A phenylalanine on a helix of the target, a DUF3052 domain-containing protein from Clostridium, lay at the heart of the site. Beside it ran short strands, with charged side chains around the rim. The binder was an 84-residue helical miniprotein. All structures and binding effects described here were computed, and none was measured.

Target sequence: MESTVYKKMRLKEGTSGVYLYAPEAYIDMAAEQDFVNFSEKDKYGFVHLFISSKKDYEDRIDEAISKLEDGGALWISYPKSDRKNKYDVNRDILFALTPEKDYIACSSVALDEIWAAMRFKKI

Starting binder sequence: DDEEFRRLIREFEELVREFERLVEEREEEEEDVDEDMLEQLEFFAEIIESMLKNGSFSPEQLRSIYRVMRKFYEEFIREREERQ

Predicted complex (target, then binder):
Amino acid sequence: MESTVYKKMRLKEGTSGVYLYAPEAYIDMAAEQDFVNFSEKDKYGFVHLFISSKKDYEDRIDEAISKLEDGGALWISYPKSDRKNKYDVNRDILFALTPEKDYIACSSVALDEIWAAMRFKKI
Amino acid sequence: DDEEFRRLIREFEELVREFERLVEEREEEEEDVDEDMLEQLEFFAEIIESMLKNGSFSPEQLRSIYRVMRKFYEEFIREREERQ
């Protein structure tokens, strides 16, 4: 996974960010770049939540929102299904979940062959 | 129930066609378009078509999704009218 994903996400250089429940490959990539500032804060301009199931979303979404600054970018990543791995969360399912929290998806990118990411804004 | 679901499906289909028309219009006119807005419209059109094709959501979920998408569409139309 390459740090150029942050430019694909249209983040500004120096953005304060946090990732939650990220896989090791993401953590390693995040540690080797300084485009996004992952220093600890109370609230962040970029919150990147990872989920692998609908239950993960339900368990983790409120924590992710609580760390987001007003007007900040909320991103949620989920694994792409393939013939070997079937997940109970995908693009369309996640799109249908977030309106309950007053968020709507507005774009998506691929992070790598395993992970997709969607950006959400408050409505 | 069945009637409400079919009505929602028809309304979603109409919204998809409206989004598709807006995307085609922007491409043909070569207008200076907010890149984020175009990306959002293309994203919505793709998702709405996928949701209608798969049809696996409850009426309650469909109503919630429709409400927020309609608000986005109305905001987009209002902004376009203000530019004219």

Below, R10 and all residues numbered above 90 belong to the target, and the others to the binder. That central phenylalanine, F95, initially met F43, F44, I47 and M51 from the binder's second helix and I65 from its third. At the rim, D36 and E39 formed salt bridges with R10, E46 paired with R91, and S50 hydrogen-bonded to D92.

The first candidate changed Q to E at position 40, F to Y at 44 and S to N at 50, and was predicted to leave binding about the same. E40 added a salt bridge to K121, and Y44 a hydrogen bond to the backbone of A105. N50, however, lost the bond to D92, so gains and losses may have cancelled. The starting design stayed.

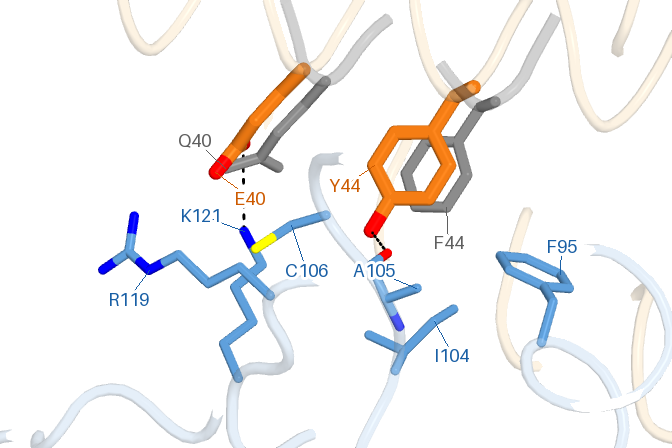
F to Y at 44 and Q to E at 40 near target F95, A105 and K121, with old side chains gray, new ones orange and target residues blue. Each close-up shows one of several predicted models, with close polar atoms joined by dashes; the text goes by what most predictions agree on, which may be fewer bonds.

Changing E to G at position 35, D to Q at 36 and I to F at 65 was neither a gain nor a loss in predicted binding, and was not kept. Position 35 made no steady contact either way. Neutral Q36 rested against R10 without a salt bridge, while F65 touched F95 but no longer A96.

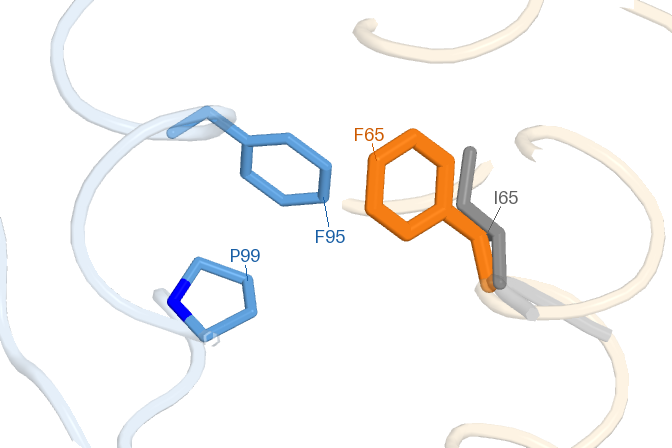
I to F at 65 near target F95 and P99, with the old binder laid onto the new pose.

A candidate with F to Y at position 43 and I to F at 47 proved inferior in modelled binding and was dropped. F43 had lain across F95, M118 and the strand from A105 to S108, and I47 against R91 and F95. The larger replacements may have crowded this area, but no reliable pose emerged to show it.

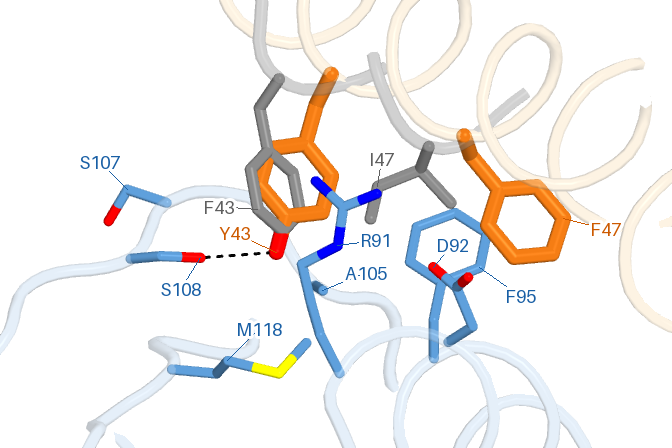
F to Y at 43 and I to F at 47 near target R91, F95 and S107.

Mutating V to G at position 68 and M to L at 69 was predicted to make little difference. Glycine gave up most of the valine's contact with P99, I104 and I123, while L69 reached I104, which the methionine had not steadily done. One nonpolar contact may have replaced another, and neither mutation was retained.

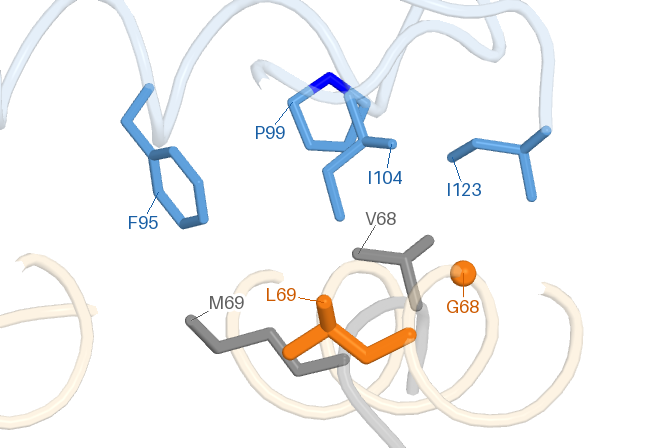
V to G at 68 and M to L at 69 near target P99, I104 and I123.

In computed binding, E to S at position 46 was level with the starting design, which remained in place. A hydrogen bond to R91 replaced the salt bridge, suggesting that a charge was unnecessary here.

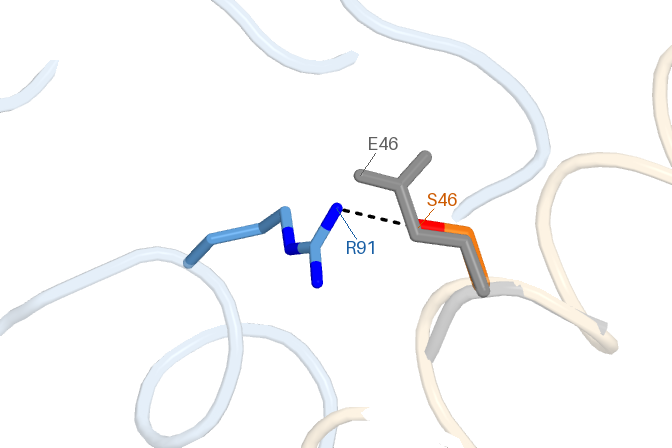
E to S at 46 beside target R91.

With E to D at position 35, Q to A at 40 and S to V at 50, modelled binding was inferior, and the candidate was set aside. Alanine offered less surface to C106, and valine lacked the hydroxyl that had bonded to D92. Either could have mattered, though the binder could not be placed with confidence.

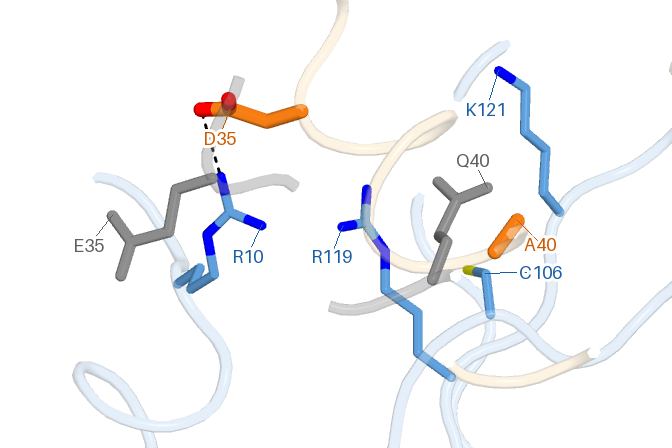
Q to A at 40 and E to D at 35 near target R10, C106 and K121.

In the computational screen, D to E at position 36 with M to V at 51 was predicted to strengthen binding greatly, making this the best design so far. The longer E36 formed a salt bridge with R119 and lay against R10, the aspartate's former partner. V51 touched D92 where methionine had touched F95. Elsewhere, F44 gained contact with C106, F57 with I93, and S50 a hydrogen bond to R91. Longer reach and a more compact side chain may both have helped, but neither was tested alone.

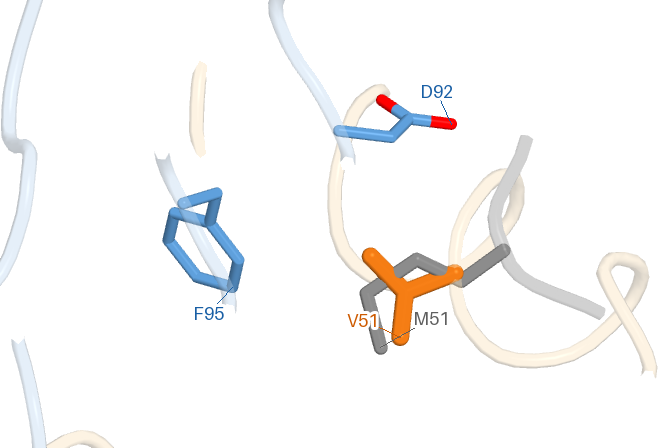
M to V at 51 near target D92 and F95.

Changing S to N at position 50 and F to E at 72 was a step backward in predicted binding and was not adopted. N50 bonded to D92 but not R91. E72 exchanged the ring's packing on I104, K121 and I123 for salt bridges with R10, R119 and K121. The pose shifted, and E36 and E39 lost their own salt bridges, so the new charge seemed to compete for partners already engaged.

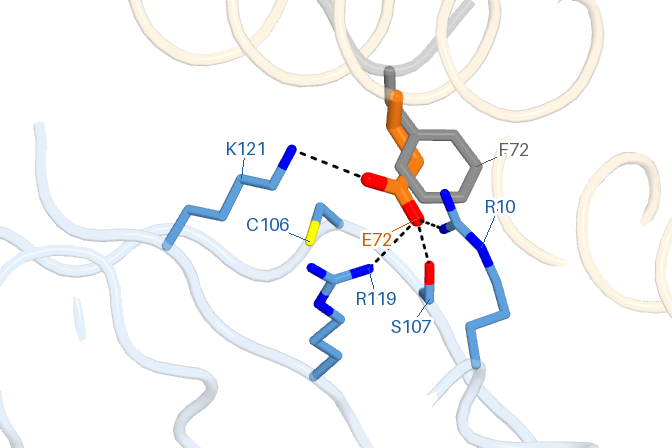
F to E at 72 near target R10, R119 and K121, with the old binder laid onto the new pose.

The candidate carrying Q to N at position 40, F to Y at 43 and I to L at 65 fell short in modelled binding and was discarded. N40 still met C106, and L65 traded A96 for P99. Y43 stayed on the strand but left F95. Tyrosine at 43 had now accompanied a decline twice, though never alone.

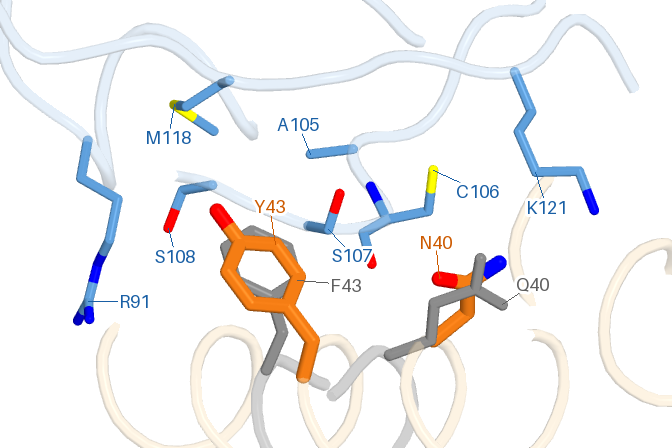
F to Y at 43 and Q to N at 40 near target A105, C106, S107 and S108.

S to R at position 64 was predicted to weaken binding and was left behind. Serine had only grazed P99, and arginine merely brushed E100 without forming a salt bridge. R67 lost its hydrogen bond to the P99 backbone, and E36 and F44 lost packing on R10 and C106. The long side chain may have unsettled the binder's seating.

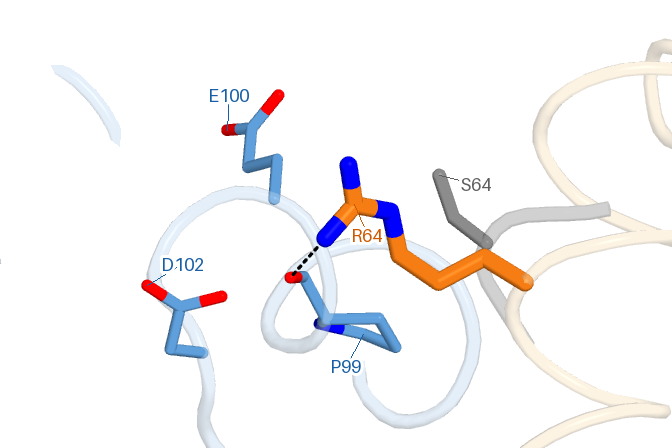
S to R at 64 near target P99, E100 and D102.

Mutating Q to W at position 40 and K to V at 71 was a large step backward in computed binding, and both were dropped. The original residues had rested on C106 and I123, respectively. Tryptophan may have been too bulky, but without a dependable pose the cause remained uncertain.

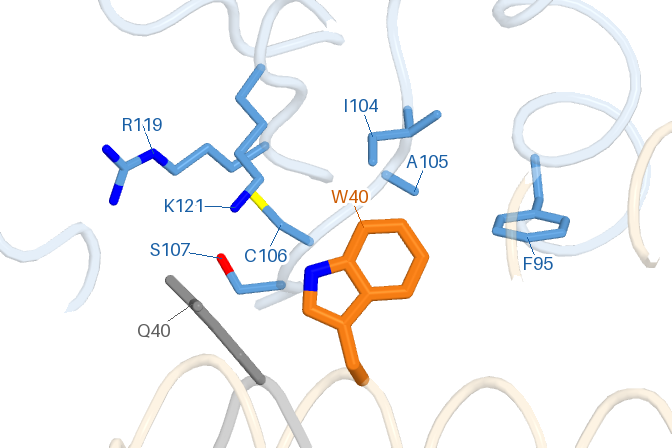
Q to W at 40 near target C106, R119 and K121.

Set against the best design so far, F to Q at position 44, I to T at 47 and M to L at 69 gave superior modelled binding, and all were carried forward. Q44 kept contact with I104 and hydrogen-bonded to the A105 backbone, the kind of polar partner a strand edge can offer. T47 still met R91 and F95, L69 held I104, and I48 came onto F95. Tyrosine had made the same backbone bond without a net gain, so smaller side chains may also have contributed.

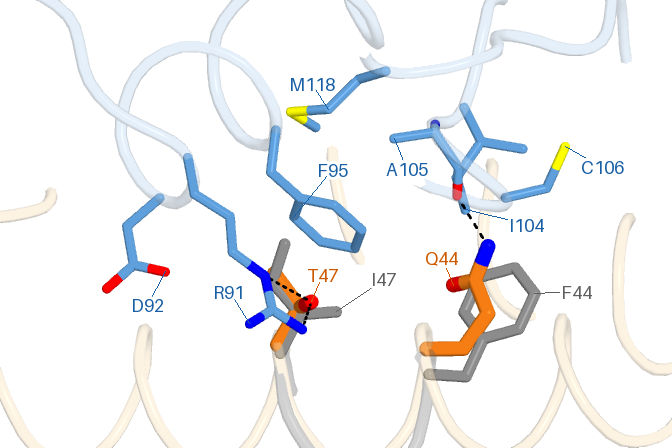
F to Q at 44 and I to T at 47 near target R91, F95, I104 and A105.

F to I at position 12 with I to K at 77 was predicted to strengthen binding, and became the best design so far. Neither position, in the first and third helices respectively, steadily touched the target before or after. N54 lost a hydrogen bond to D92 and F72 its contact with K121, so the contacts did not explain the gain.

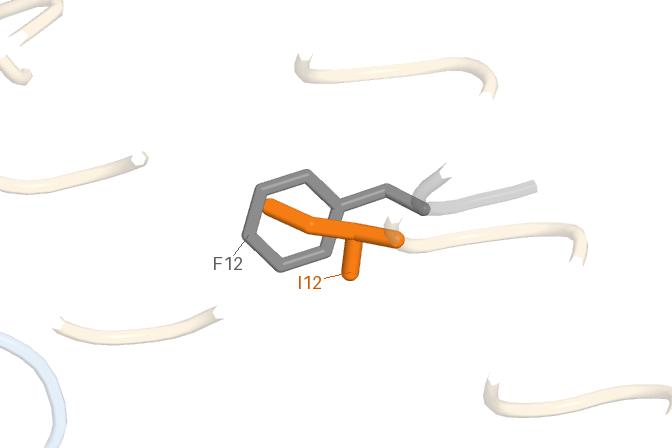
F to I at 12, with no target residue close enough to be drawn.

In predicted binding, Q to L at position 40 with K to T at 71 neither gained nor lost ground, and was not retained. L40 still lay on C106 and T71 on I123, although F72 slipped off I104. These positions appeared to accept some variation in polarity.

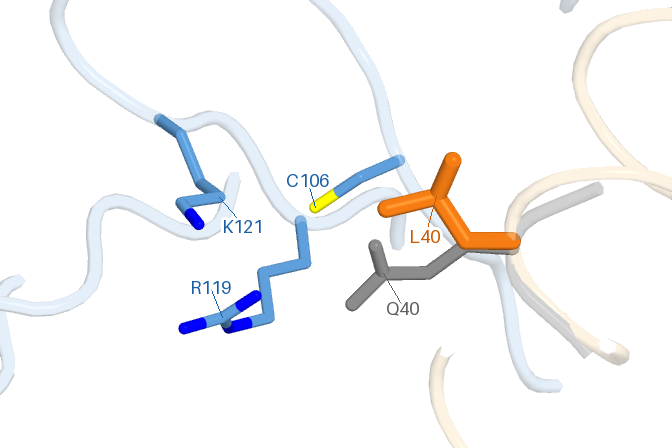
Q to L at 40 near target C106, R119 and K121.

The candidate with I to A at position 48 was superior in modelled binding and became the best design so far. Alanine still touched F95, while V51 gained contact with that ring and Q44 gained packing on I104. Trimming the side chain probably let the second helix settle closer.

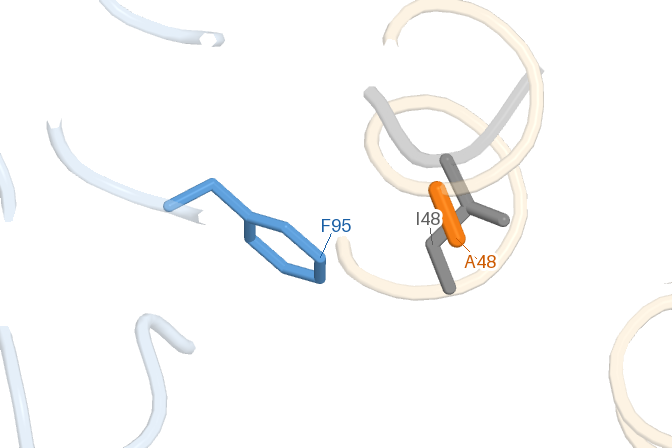
I to A at 48 beside target F95.

Changing F to L at position 43, F to H at 57 and F to L at 72 was predicted to weaken binding sharply, and none was kept. L43 no longer reached S108, L72 missed K121, and L69 left I104. H57, in a loop, barely met A96, where the phenylalanine had by then made no steady contact. Reduced coverage by the leucines was a plausible cause, though the mutations were not separated.

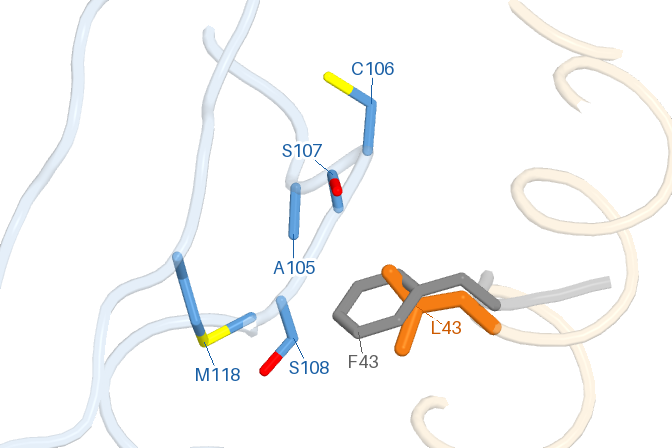
F to L at 43 near target A105, C106, S107 and S108.

The best design overall was the one completed by I to A at position 48. It also carried I12, E36, Q44, T47, V51, L69 and K77. Its interface was modelled with confidence, and its predicted binding far exceeded that of the start.

Final binder sequence: DDEEFRRLIREIEELVREFERLVEEREEEEEDVDEEMLEQLEFQAETAESVLKNGSFSPEQLRSIYRVLRKFYEEFKREREERQ

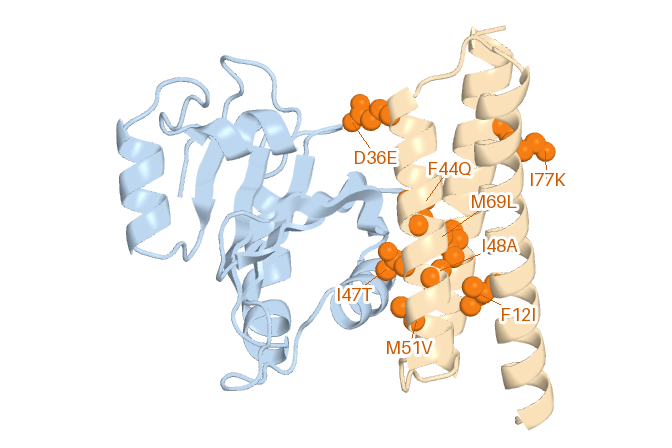
The final complex, with the target pale blue, the binder pale orange and side chains that differ from the start as orange spheres.

For this target, the predictions favored compact side chains around F95: threonine at 47, alanine at 48 and valine at 51, with only the alanine tested alone. They favored keeping phenylalanine at 43, over A105 to S108, and at 72, over I104, K121 and I123, with V68 and L69 adding nonpolar cover to I104. Polar groups did best with a definite partner: Q44 with the A105 backbone, S50 with D92, E36 with R119, E39 with R10, and R67 with D102 and the P99 backbone. Position 40 accepted glutamine, glutamate or leucine against C106.

The clearest thing to avoid was arginine at 64, which weakened predicted binding by itself. Tryptophan at 40, phenylalanine at 47, tyrosine or leucine at 43, and glutamate or leucine at 72 were also disfavored, though only in combinations. Overall, the predictions favored a close fit around F95 over added bulk or extra charge at the interface.